Client: My target is an archaeal DUF1801 domain-containing protein: MLRRLRRTIQAAAPDAEEVLSYGMPAFRQRRILVYFAAFKDHCSLFVGSAGVRRQFSAELGPFMTGKGTARFTPDRPLPARLVTRIVKARVAEIAVRRAT

My starting nanobody, numbered sequentially, is: QVQLQESGGGLVQAGGSLRLSCTASGRISSDLSMGWFRQAPGKEREFVATVMFLLGRTDYADSVKGRFTISRDNAKNTVYLQMNSLKPEDTAVYYCAANDDGSPISTGDADYWGQGTQVTVSS

Modelled complex:
């Protein structure tokens, strides 16, 4: 399950690197795009940006468990298209926040 | 948008303790990551500790692990740095840093910085 998630994120943000931040695996392109984790019976995607969470709130709602965390399983996966759109929106948000 | 106010610096003997505070004010989203950098004269600013307010997770520089503890109070938008077993090498100006977009500050890529508070550890 995480293997597909990783491939989806990497395709959406080819310049991103996988790192550890706060002890959690994450993808970073200058700033953190998303965090993710595998557990015994599910996986989680953590979207730290409040702006991105608001933008996708209707589509994320069925997966949200609180505190910016989307929980998914093999029986109820996060759609790849949704993950792609979230990552691209976060990349765009980071680009706008550049300071001189 | 966000202003940071540090407090708690001072002079302390080696082996002693200090507690720093930093309060964020202004337009703050729920996605605060806050923490501390420090800079001694003639040295580069270095990361000390950070906490993400949403999940409460922390990171520390290796040089302070086991001696410093970072914590937060979500209701007050305040971060604390408890510094124990202080050494003369900890002498520096300590700067509060923050992002409110879900990004950690540990790389030094922070949108908001405080004015700094002096910590001096005498032998």

How does it sit?

Consultant: Its CDR2 covers the target's Y22, M24 and F46, while CDR3 aspartates pair with the target's R31, R90 and R97. All structures and outcomes here are computed, not measured, with each effect drawn from comparing predicted interfaces.

Client: In CDR1, D31 forms a salt bridge with the target's R53. Where does D31T stand against the start?

Consultant: Ahead in predicted binding, so it becomes the parent sequence. Threonine touches the target's F46 and G48 and hydrogen-bonds to the G48 backbone. That close fit seems to outweigh the lost charge pair.

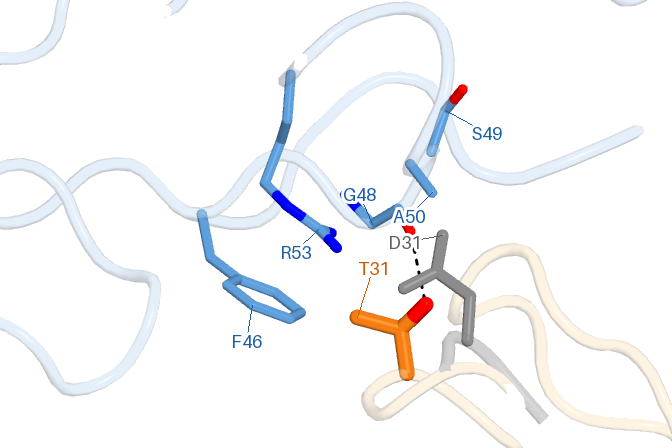
D31T beside the target's F46, G48 and R53, with the old side chain gray, the new one orange and target residues blue. Throughout, dashed lines are the polar contacts of just the one model drawn; only those that persist from model to model count as bonds in the text.

Client: In CDR3, G102 makes a backbone hydrogen bond to the target's Y35. Does G102S bind more or less avidly?

Consultant: More avidly, by prediction, and it carries forward. Serine keeps that bond and adds one to the target's G48 backbone, probably anchoring the loop.

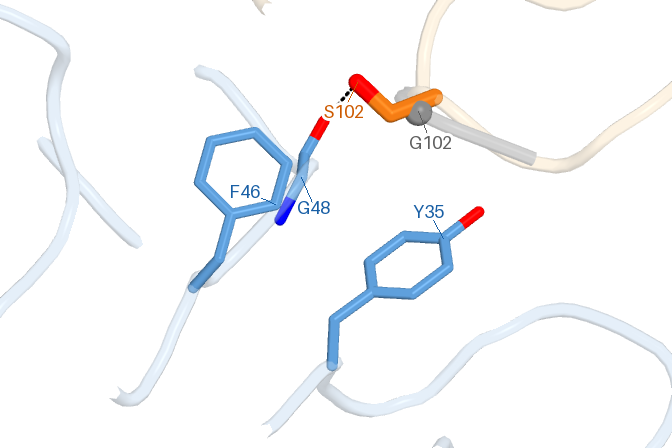
G102S with the target's Y35, F46 and G48.

Client: D59 in CDR2 only grazes the target's Y22. What's the verdict on D59I?

Consultant: No real predicted change, so D59 stays. Isoleucine rests against Y22, apparently adding little.

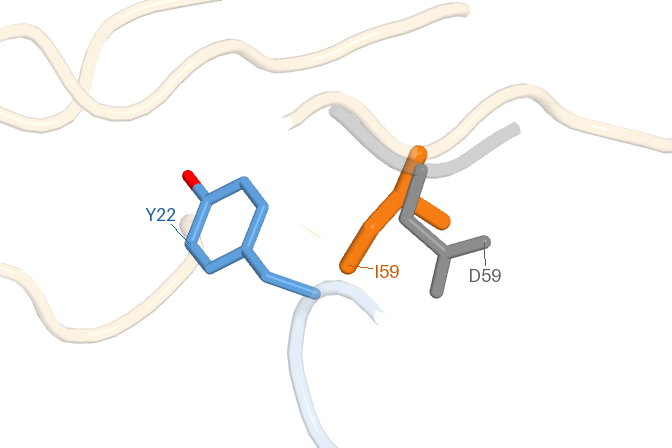
D59I with the target's Y22.

Client: L54 in CDR2 lies against the target's F46. Where does L54D stand?

Consultant: Level with the parent sequence in modelled binding, and not kept. Aspartate still touches F46 and pairs with the target's R53, perhaps just offsetting the lost hydrophobic surface.

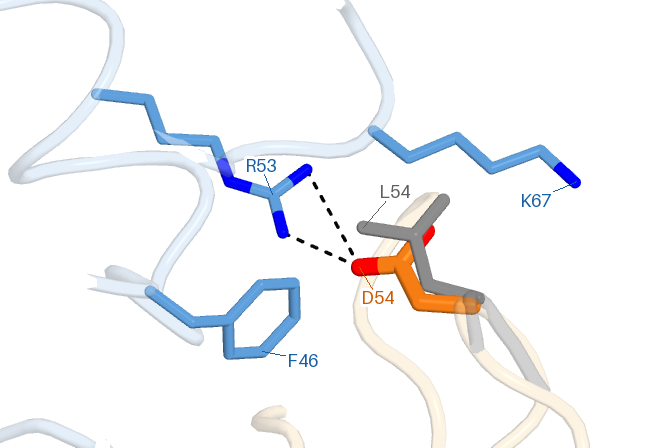
L54D with the target's F46, R53 and K67.

Client: D101 forms salt bridges with the target's R31 and R90. Is D101E more or less avid?

Consultant: Equally avid, as modelled, so D101 remains. Glutamate keeps both and reaches the target's R97, but the binder's D100 loses R97, which looks like an even trade.

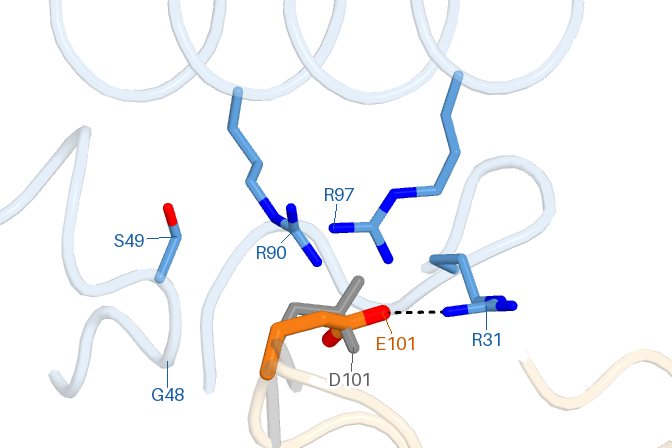
D101E with the target's R31, R90 and R97.

Client: S103 touches the target's R31 and I32 and hydrogen-bonds to the latter's backbone. Your verdict on S103I?

Consultant: Unfavorable, with much weaker predicted binding. Isoleucine keeps touching both but has no hydroxyl for that bond. The binder's N99, D100 and D101 also lose polar links to target arginines, suggesting the bulk displaces the loop.

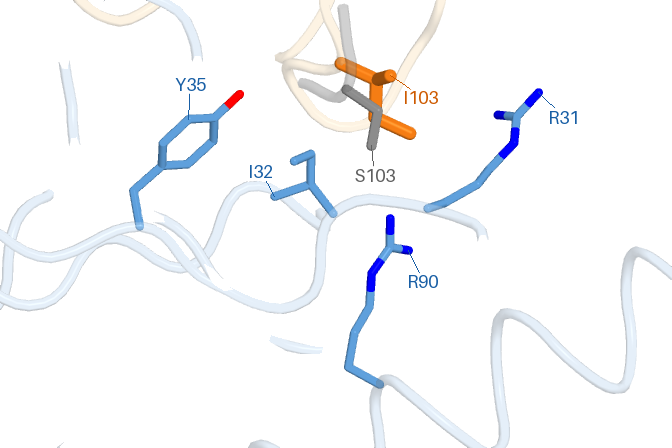
S103I with the target's R31, I32 and R90.

Client: T50 hydrogen-bonds to the target's Y22, D100 and D101 pair with its arginines, and S102 holds its Y35 and G48. Where does T50L with D100E, D101R and S102G stand?

Consultant: Far behind in the predictions, with no reliable placement on the target, so new contacts are unknown. Putting arginine among target arginines plausibly causes repulsion, but no single change can be blamed.

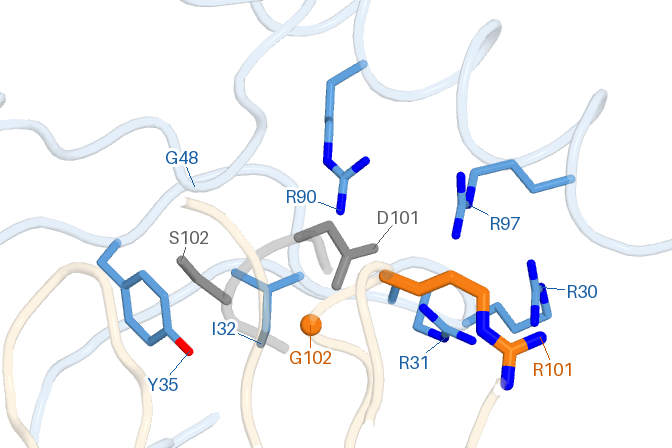
D101R and S102G, laid onto the parent sequence's pose, with the target's R31, Y35, G48 and R90.

Client: Back to L54, against the target's F46. Does L54F bind more or less avidly?

Consultant: More avidly, the model predicts, making it the parent sequence. The ring spans the target's F46, R53 and G68, and the binder's T31 gains backbone bonds to the target's G48 and A50. Better seating of this patch may explain it.

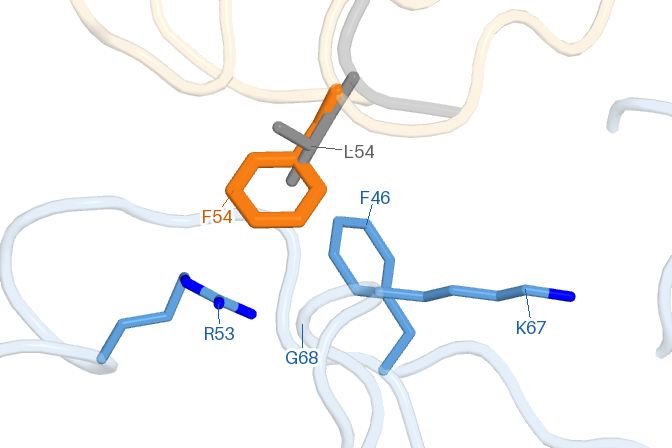
L54F with the target's F46, R53 and G68.

Client: A110 in CDR3 just brushes the target's R31. What's the verdict on A110P?

Consultant: Weaker predicted binding, so it is set aside. Proline also only brushes R31, while the binder's T31 loses those backbone bonds. Local contacts don't explain this.

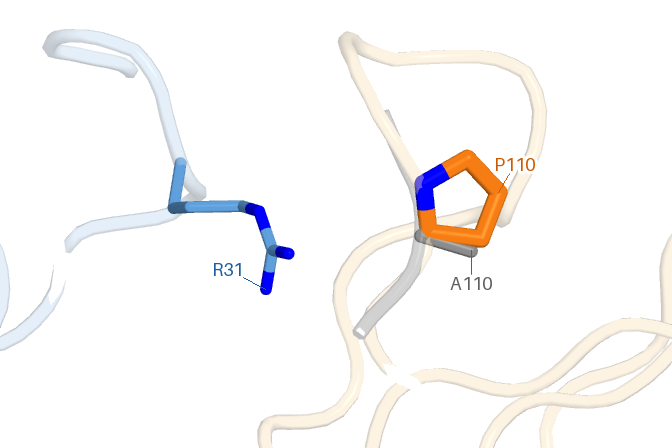
A110P with the target's R31.

Client: F54 spans the target's F46, R53 and G68. Where does F54V stand?

Consultant: About level, by prediction, and F54 stays. Valine retains only F46, while the binder's T31 picks up the target's R53. So the ring seems dispensable, though contacts don't explain why valine matches it when leucine falls short.

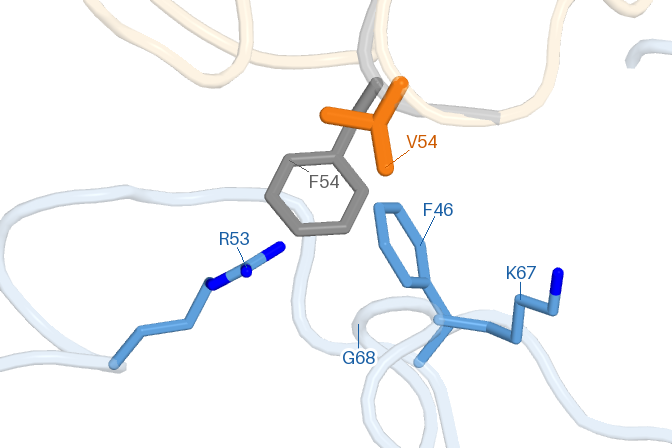
F54V with the target's F46, R53 and G68.

Client: S33 in CDR1 hydrogen-bonds to the target's Y22. Is S33L more or less avid?

Consultant: Far less avid, as modelled. Leucine touches Y22 without bonding, and the binder's T31 and M52 lose hydrogen bonds too. This spot probably needs something small and polar.

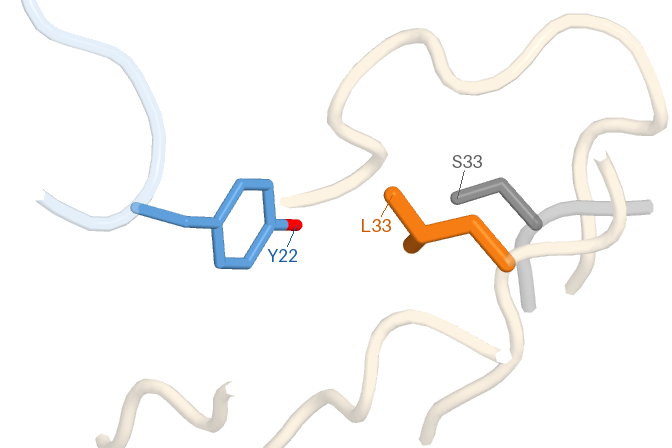
S33L with the target's Y22.

Client: The binder's L32, D100 and I105 now lack steady target contacts, and A110 skims the target's R31. Your verdict on L32I, D100E, I105V and A110P together?

Consultant: Favorable, with stronger predicted binding, and all four enter the parent sequence. None gains a steady contact, but the binder's N99 and T107 settle against the target's R31, perhaps through altered loop shape. No single change earns the credit, and A110P alone is predicted to hurt.

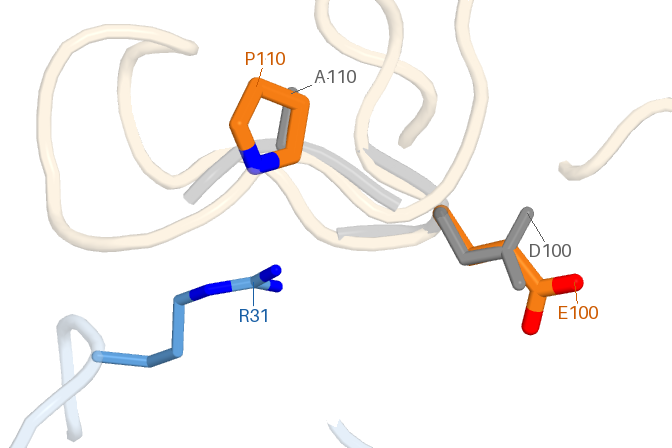
D100E and A110P with the target's R31.

Client: M52 nestles among the target's Y22, M24, Y35 and F46, its backbone bonding to Y22. Where does M52P stand?

Consultant: Far behind in predicted binding. Proline touches only Y22. It lacks methionine's reach and a backbone NH, and either loss could matter.

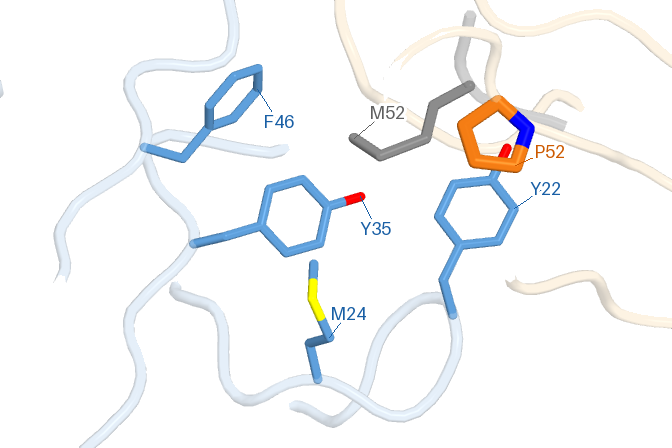
M52P with the target's Y22, M24, Y35 and F46.

Client: T50 touches and hydrogen-bonds to the target's Y22. Is T50P more or less avid?

Consultant: Much less avid, by prediction. Proline stays in contact, but both this bond and the binder's M52 bond to Y22 disappear. It may also distort the strand.

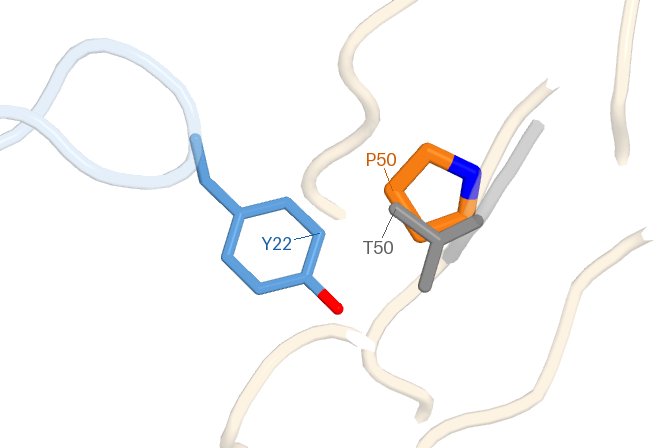
T50P with the target's Y22.

Client: Again F54, against the target's F46, R53 and G68. What's the verdict on F54R?

Consultant: Unfavorable, with weaker modelled binding. Arginine keeps F46 but sits near the target's R53, where like charges probably repel.

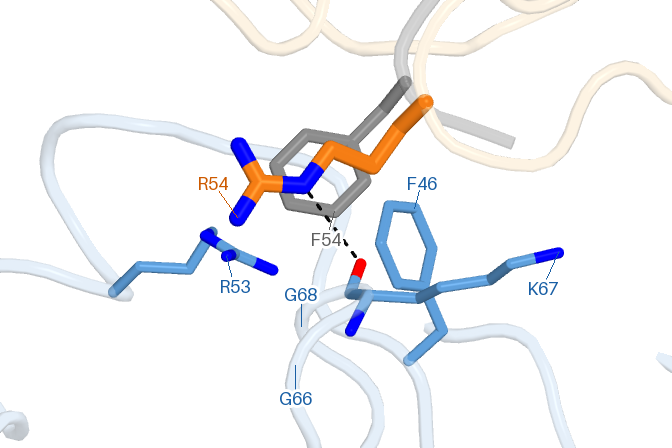
F54R with the target's F46, R53 and G68.

Client: T31 hugs the target's G48 through A50, D59 and P104 border its Y22, and D111 pairs with its R31 and R97. Where does T31S with D59E, P104Y and D111Y stand?

Consultant: Far behind, the model predicts. The binder's S31 bonds to the target's G48 and R53 but loses the snug fit. E59 and Y104 contact the target's Y22, while S33 and M52 lose their bonds to it. Y111 still touches both arginines, without salt bridges. Any of these could contribute.

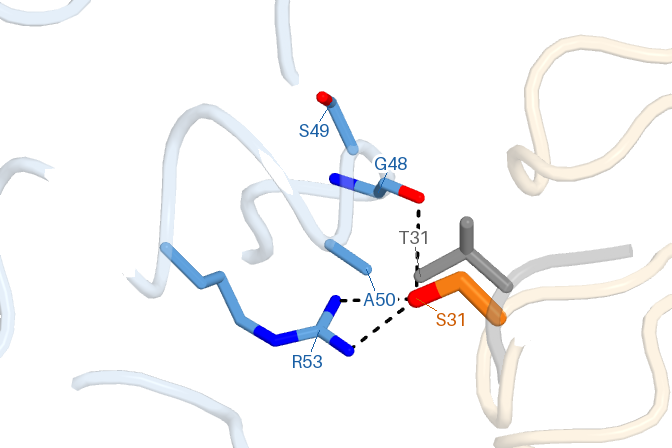
T31S with the target's G48, S49, A50 and R53.

Client: Which design is best overall?

Consultant: The one carrying D31T, L32I, L54F, D100E, G102S, I105V and A110P, with a confidently modelled interface and predicted binding far above the start: QVQLQESGGGLVQAGGSLRLSCTASGRISSTISMGWFRQAPGKEREFVATVMFFLGRTDYADSVKGRFTISRDNAKNTVYLQMNSLKPEDTAVYYCAANEDSSPVSTGDPDYWGQGTQVTVSS

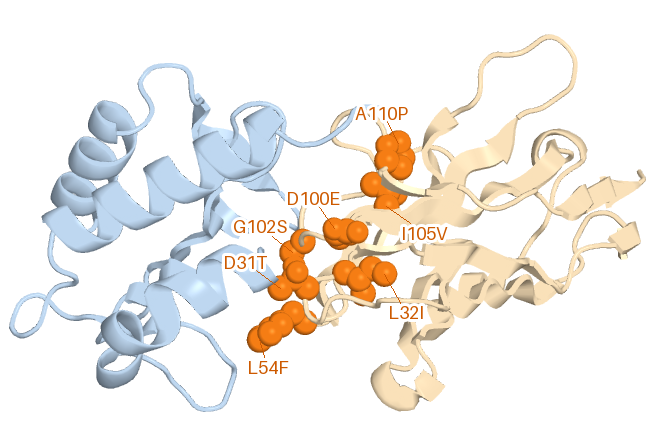
The final complex, target pale blue and binder pale orange, with side chains that differ from the start as orange spheres.

Client: What does this target want from a binder?

Consultant: Around its Y22, the predictions favor small hydroxyl side chains at binder positions 33 and 50, and methionine at 52 reaching into the neighboring hydrophobic patch. Along its backbone, they favor threonine at 31 and serine at 102 and 103. Phenylalanine or valine at 54 suits its F46. An acid at 101 suits its arginines, as aspartate at 111 probably does, though that position changes only alongside others.

They disfavor bulky hydrophobes at 33 and 103, proline at 50 and 52, and positive charge near the target's arginines. A new salt bridge alone does not ensure better predicted binding.